The target is a YubB ferredoxin-like domain-containing protein from Bacteroidaceae, and the sequence used here may be just one domain of it.

Target sequence: MANWCSTDYMFVGATENARRLLADLEQAVCADSWLAYVRKALLPESCGMDIPCRGEVSYLDDELHEYSDGLAGVRFSTETAWCACEELMQRIADKYALHPYYYTEEPGMGIFQTNDAEGVYFSARYMVDSESKGCEYFDDFEEVASVIREMTGIEVRQFEDVEPMLTEWNGHSFLLVHEIEIV

The binder is a 73-residue minibinder with this starting sequence: MEERFRELAEKYLDELLRRGITDEGYSETIREIYAEAMGIPVEEVGEVFDVPPADYRIILRFLLMLIHRRKYQ

A model of the two together, with the target as the first chain:
Amino acid sequence: MANWCSTDYMFVGATENARRLLADLEQAVCADSWLAYVRKALLPESCGMDIPCRGEVSYLDDELHEYSDGLAGVRFSTETAWCACEELMQRIADKYALHPYYYTEEPGMGIFQTNDAEGVYFSARYMVDSESKGCEYFDDFEEVASVIREMTGIEVRQFEDVEPMLTEWNGHSFLLVHEIEIV
Amino acid sequence: MEERFRELAEKYLDELLRRGITDEGYSETIREIYAEAMGIPVEEVGEVFDVPPADYRIILRFLLMLIHRRKYQ
């Protein structure tokens, strides 16, 4: 794998639990090492376990995302080595009785994944990367087909038609289309 | 600094392709690009994880664009 994996999180559950996590994460990102703080202060029961994770919190939203029915979410992002640190994040989520929704990507090896099967927090299902527009995210293929028609003049009806189209596009400009995998 | 990364990605593309499109190929090539952009020896970069993630992403994107251009042109 290429070495940095970028992951966006929404940890969701009861508002009081989300508020506790947010306060603790605000403290963790101010520490010399957010990972050391998490392992020692938030997950002391897991201290002797070899849970792999190396990286940093790249963004923490300091406001709760409030939803209906007493639910809230904590939104943050990480840059981590090789993978999204799924085991560590699940243990944090369990400690606070929250569910860890995420979108993760590692473009060098073509990894684009979400666990948000219902698309409530991370609804995108396609990513289009083009020289002229950069990275754009879309929920459905009809939007992708529209962008492809605008850029190339070629009609594609389904995702499986994209690879043959790119081969025939024959290098007019940089255009990649990725389907985001639900895991 | 972004334009410098673009120039260096162009310079190092053949070396990346010789090494292969693999974790190791990207790691070595990105370390070299970053080191040359910063004016330091590559051994002072350390691991690829010592390259700031934002700079890593910019370099990787230029490499991906160049790989694509080579493949279809």
């Amino acid at each position: 794998m290429a070495n940095w994996c970028s992951t966006d999180y929404m940890f969701v559950g009861a508002t009081e639990n989300a508020r506790r996590l947010l306060a603790d994460l605000e403290q963790a990102v101010c520490a010399d090492s957010w990972l050391a703080y998490v392992r020692k202060a938030l997950l002391p029961e897991s201290c002797g376990m070899d849970i792999p994770c190396r990286g940093e919190v790249s963004y923490l939203d300091d406001e709760l995302h409030e939803y209906s029915d007493g639910l809230a979410g904590v939104r943050f992002s990480t840059e981590t080595a090789w993978c999204a640190c799924e085991e560590l994040m699940q243990r944090i989520a369990d400690k606070y009785a929250l569910h860890p929704y995420y979108y993760t990507e590692e473009p060098g090896m073509g990894i684009f994944q979400t666990n948000d099967a219902e698309g409530v927090y991370f609804s995108a299902r396609y990513m289009v990367d083009s020289e002229s527009k950069g990275c754009e995210y879309f929920d459905d293929f009809e939007e992708v087909a529209s962008v492809i028609r605008e850029m190339t003049g070629i009609e594609v009806r389904q995702f499986e038609d994209v690879e043959p189209m790119l081969t025939e596009w024959n290098g007019h400009s940089f255009l990649l289309v990725h389907e985001i995998e639900i895991v | 600094m972004e334009e410098r990364f673009r120039e260096l990605a162009e310079k190092y593309l053949d070396e990346l392709l010789r090494r292969g499109i693999t974790d190791e190929g990207y790691s070595e090539t990105i370390r070299e690009i970053y080191a040359e952009a910063m004016g330091i020896p590559v051994e002072e970069v350390g691991e690829v994880f010592d390259v700031p993630p934002a700079d890593y992403r910019i370099i990787l994107r230029f490499l991906l664009m160049l790989i694509h251009r080579r493949k279809y042109q």

The site takes in the target's N-terminus around M1 and W4, a loop running through P107 and G108, and a C-terminal stretch that includes F174 and L176. Acidic residues such as E79, D129 and E131 are scattered across it. The binder meets this surface mainly with its third helix, helped by its second helix and the loop between them. All structures and binding effects described here come from computation, not experiment.

Each variant is compared with the parent sequence, meaning the best design so far. In the starting design, binder P53 rests on target W4 and E79, and binder R69 forms a salt bridge with target E131. The first variant combines P53D and R69L, and it is predicted to weaken binding. No reliable pose emerges. An aspartate might be repelled by target E79, and leucine cannot form a salt bridge, but the two effects cannot be separated.

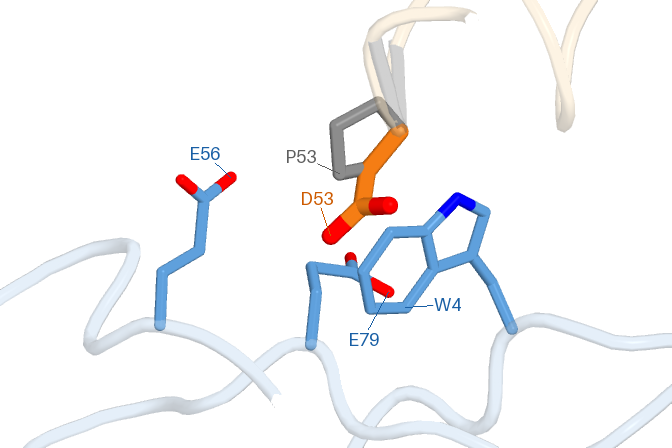
P53D near target W4, E56 and E79, with the variant overlaid on the parent's pose; in the close-ups, the old side chain is gray, the new one orange and target residues blue. These views use one predicted model apiece and draw its polar contacts as dashes; the text follows the consensus of the predictions, so the two can differ.

The next variant pairs D23R with H68K. In helix 2, binder D23 touches target M1 and hydrogen-bonds to its backbone, while in helix 3, binder H68 lies against target F174 and L176. Computed binding goes up sharply, and this becomes the parent sequence. R23 reaches target W82 and M109 and makes backbone hydrogen bonds with N3 and W82. K68 keeps the contact with target L176 and adds a salt bridge to E163. Meanwhile, binder S27, I30 and R31 settle against target M1. Positive charge plausibly suits this acidic target, though neither mutation can take the credit alone.

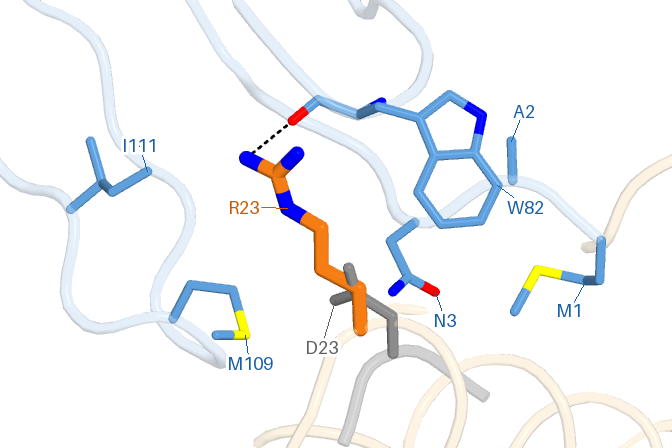
D23R with target M1, A2, N3, W82, M109 and I111.

R61M replaces a helix 3 arginine that forms a salt bridge with target D129, hydrogen-bonds to the backbone of S130 and touches F174. The mutation is predicted to destabilize the complex. Methionine lies against target P107, D129, F174 and L176, but it has neither a charge nor a side-chain hydrogen-bond donor. The added packing apparently fails to repay the lost polar bonds.

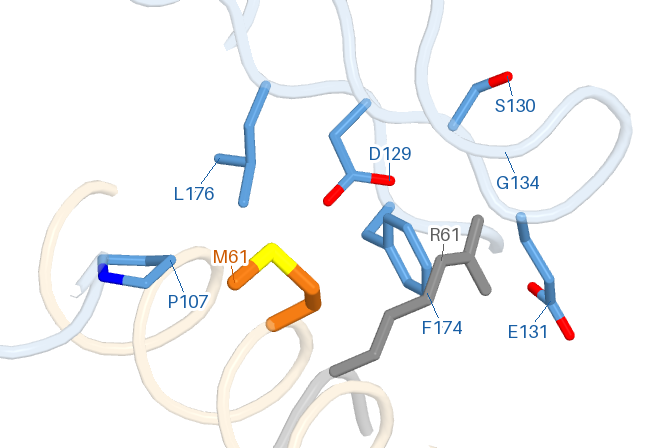
R61M among target P107, D129, S130, E131, F174 and L176.

R6H and R57T are tried together. Binder R6, in helix 1, only grazes target E131. Binder R57, in helix 3, hydrogen-bonds to target S6 and the backbones of W4 and E105, pairs with the charge of E105 and touches P107. Computed binding falls steeply. Neither new residue keeps a steady hold on the target, and the binder shifts position. Losing the well-connected R57 is the likelier cause, although this variant does not isolate it.

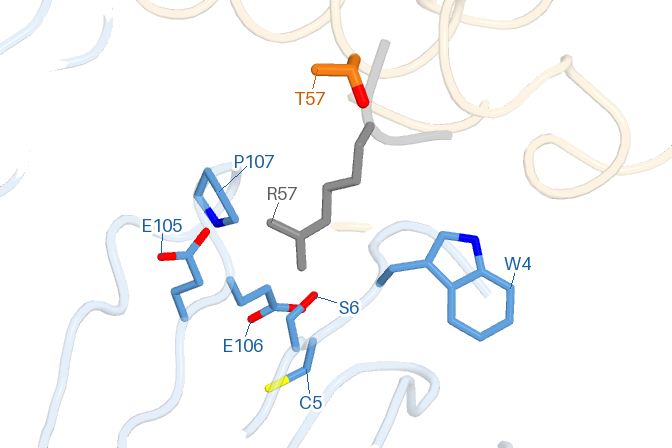
R57T with target W4, C5, S6, E105, E106 and P107.

I30M changes a helix 2 residue that leans on target M1. Predicted binding is essentially unchanged, and the parent sequence keeps its isoleucine. Methionine makes the same contact, which suggests that either hydrophobic side chain can cover this part of the target.

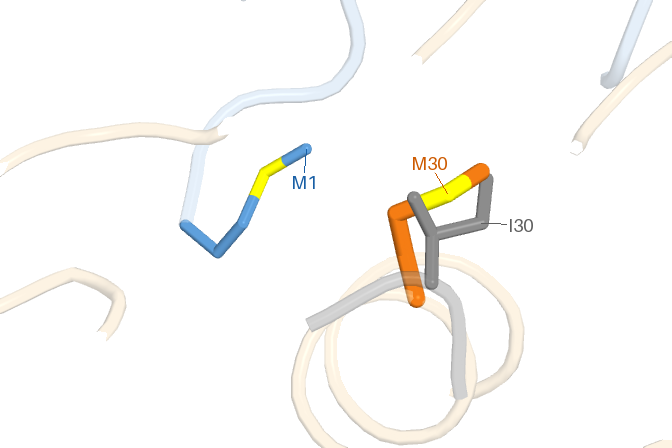
I30M beside target M1.

In helix 3, binder M65 sits against target F174. The mutation M65I is predicted to weaken binding greatly. Isoleucine touches target N170, F174 and L176, but the binder moves, and its S27 and I30 lose hold of target M1. Isoleucine branches close to the backbone, so it may not fit where the slender, flexible methionine does. A longer list of neighbors need not mean a better fit.

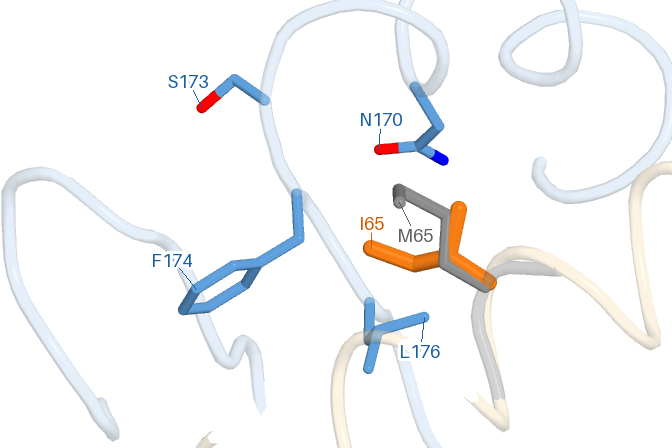
M65I with target N170, S173, F174 and L176, the parent binder overlaid on the variant's pose.

P53I alters the proline near the start of helix 3, which still rests on target W4 and E79. Computed binding goes down. Isoleucine touches the same residues, but in the preceding loop, binder D50 loses its contacts with target W4 and R54, and binder V51 loses its backbone hydrogen bond to W4. Proline's rigid ring may help hold that loop in place, a job that neither isoleucine nor the earlier aspartate could do in the same way.

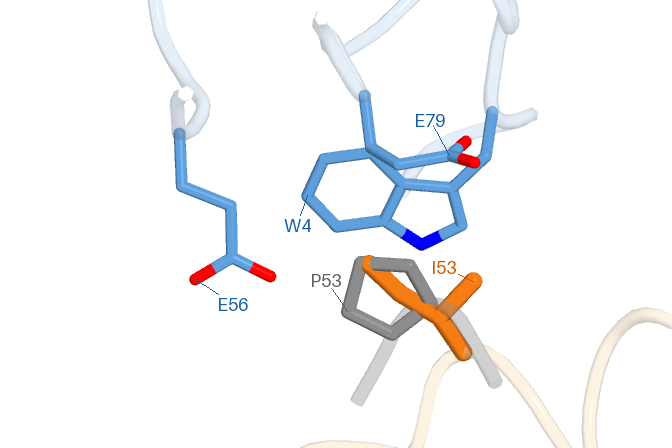
P53I near target W4, E56 and E79.

Another variant joins Y26Q to D50W. Binder Y26, in helix 2, lies over target G108, while binder D50 touches target A2 and W4 and forms a salt bridge with R54. Together the mutations are predicted to destabilize the complex severely. The variant has no dependable pose, so its contacts cannot be read. It gives up both an aromatic ring and a charge pair, and either loss could matter, as could the bulk of tryptophan.

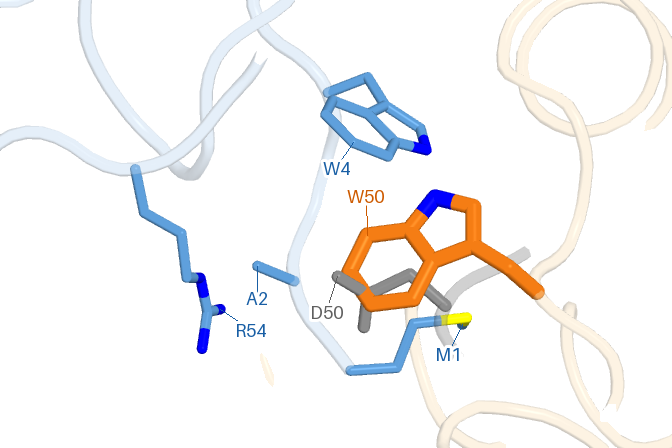
D50W with target M1, A2, W4 and R54.

Y26E changes only the tyrosine over target G108. A large drop in computed binding follows. Glutamate still reaches G108, so the loss is not simply a missing contact. Glycine leaves the backbone exposed, and a flat ring can probably cover it better than a flexible, charged side chain can.

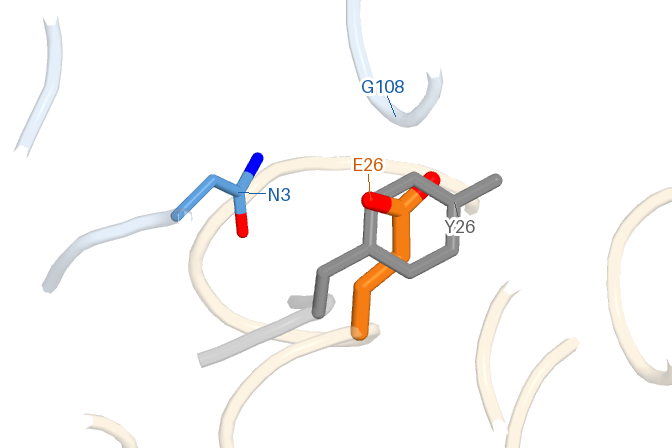
Y26E near target N3 and G108.

K68S shortens the binder lysine that pairs with target E163 and touches L176. This is predicted to weaken binding substantially. Serine only brushes target L175 and L176, and the salt bridge is gone. It seems too small to make useful contact across this gap.

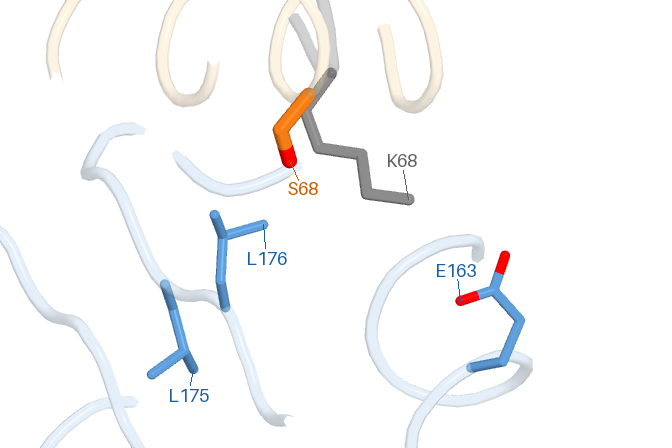
K68S with target E163, L175 and L176.

K68F puts an aromatic ring in place of the same lysine, with its contacts to target E163 and L176. The mutation is predicted to strengthen binding, and the variant becomes the parent sequence. Phenylalanine gives up the salt bridge but nestles against target L166, G171, S173, F174, L175 and L176. Taken with the serine result, this suggests that filling the largely hydrophobic patch matters more than carrying a charge. Lysine's long chain may have done part of that job.

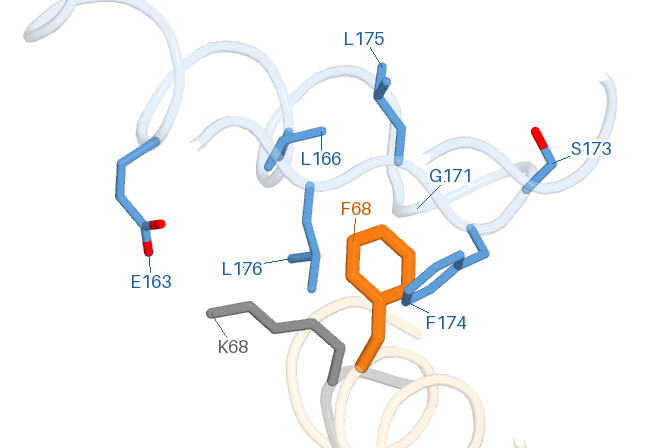
K68F among target E163, L166, G171, S173, F174, L175 and L176.

In the binder's loop between helices 2 and 3, G46 makes only glancing contact with target M1. With G46N, computed binding goes up, and the mutation is carried forward. The asparagine has no lasting contact with the target, so its own interactions do not explain the gain. Its neighbor E47 now lies against target R54 with a backbone hydrogen bond, and binder Y56 regains a hydrogen bond to target E106. A change in the loop's preferred shape is one possible reason.

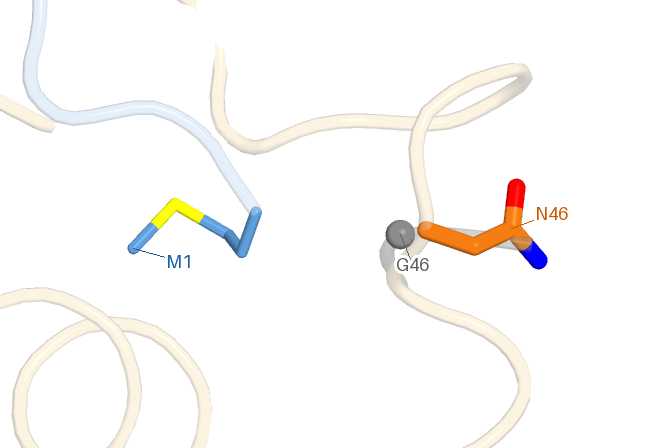
G46N near target M1.

R31W and K71I come as a pair. In the parent sequence, binder R31 lies against target M1, and binder K71 forms a salt bridge with target E163. The variant is predicted to destabilize the complex. Tryptophan still touches M1, but isoleucine makes no steady contact, and binder E47 loses its hold on target R54. The missing salt bridge is a plausible cost, though tryptophan may share the blame.

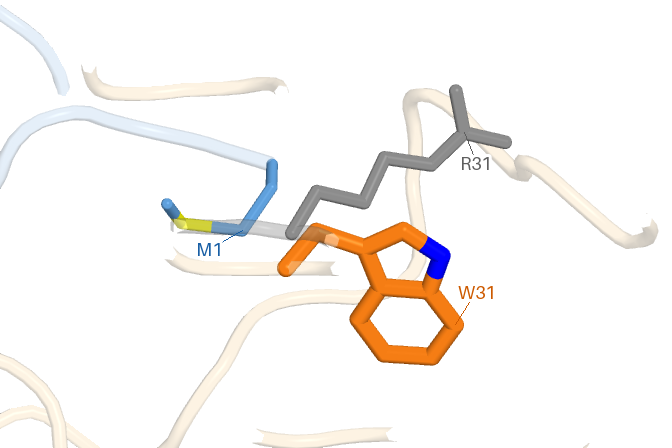
R31W beside target M1.

L64F and R69M both fall in helix 3, where L64 rests on target P107 and R69 now only skims target E131. Computed binding drops markedly. F64 touches target P107 and G108, while M69 makes only faint contact with G171. Elsewhere, binder I30 and E47 lose their contacts with target M1 and R54. The larger ring may crowd the target's loop, but the loss of arginine's charge could also contribute.

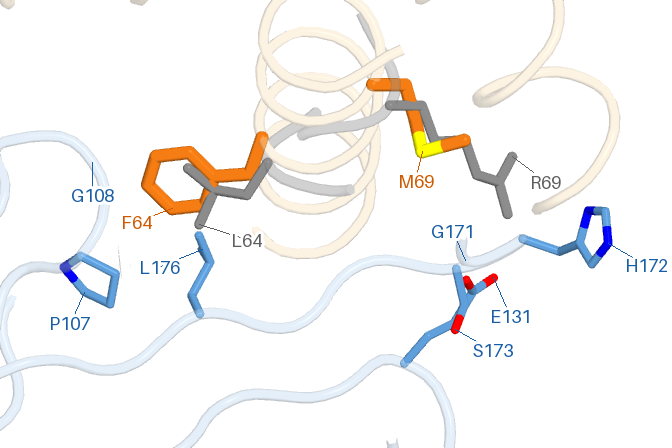
L64F and R69M with target P107, G108, E131, G171, H172, S173 and L176.

Y26T replaces the binder tyrosine, which in the current parent sequence covers both target G108 and M109. The predicted result is much weaker binding. Threonine makes no sustained contact, the pose changes, and binder L64 comes away from target P107. As with glutamate and glutamine, the replacement lacks the broad ring that appears to seat helix 2 on this loop.

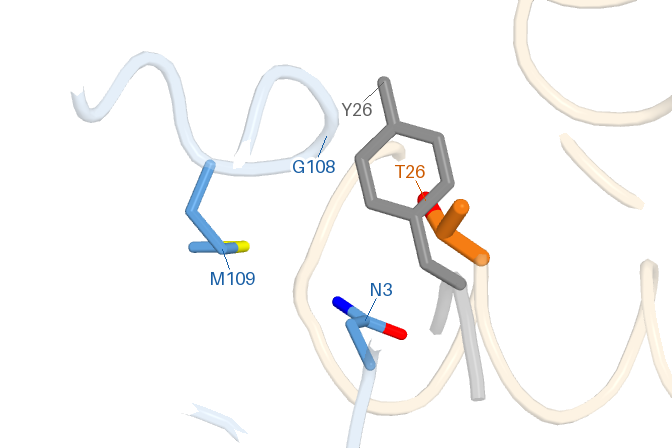
Y26T near target N3, G108 and M109.

The best design overall is the G46N variant, which differs from the start by D23R, G46N and H68F, the last reached by way of lysine. Its interface is modelled with confidence, and it is predicted to bind far more strongly than the starting design.

Final sequence: MEERFRELAEKYLDELLRRGITREGYSETIREIYAEAMGIPVEEVNEVFDVPPADYRIILRFLLMLIFRRKYQ

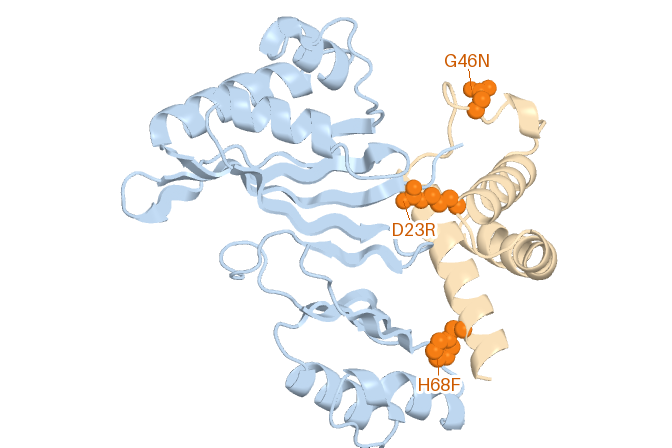
The whole final complex, with the target pale blue, the binder pale orange and the side chains that differ from the start shown as orange spheres.

The predictions favor a binder that combines well-fitted hydrophobic side chains with positive charges facing the target's acidic residues. The clearest packing preferences are tyrosine at binder position 26 over target G108 and M109, phenylalanine at 68 against target L166 and F174 through L176, methionine at 65 on target F174, and proline at 53 on target W4. Position 30 accepts isoleucine or methionine against target M1. Among polar residues, the predictions favor arginine at 61 for target D129 and, without an evident direct contact, asparagine at 46.

Other preferences are less certain because they rest on paired mutations. These are binder R23 against target W82 and M109, R57 at target W4 and E79, K71 opposite target E163, D50 opposite target R54, and L64 on target P107. The predictions argue against small or acidic replacements for the tyrosine at 26, a small residue at 68, isoleucine at 53 or 65, and trading the polar bonds at 61 for hydrophobic contact alone.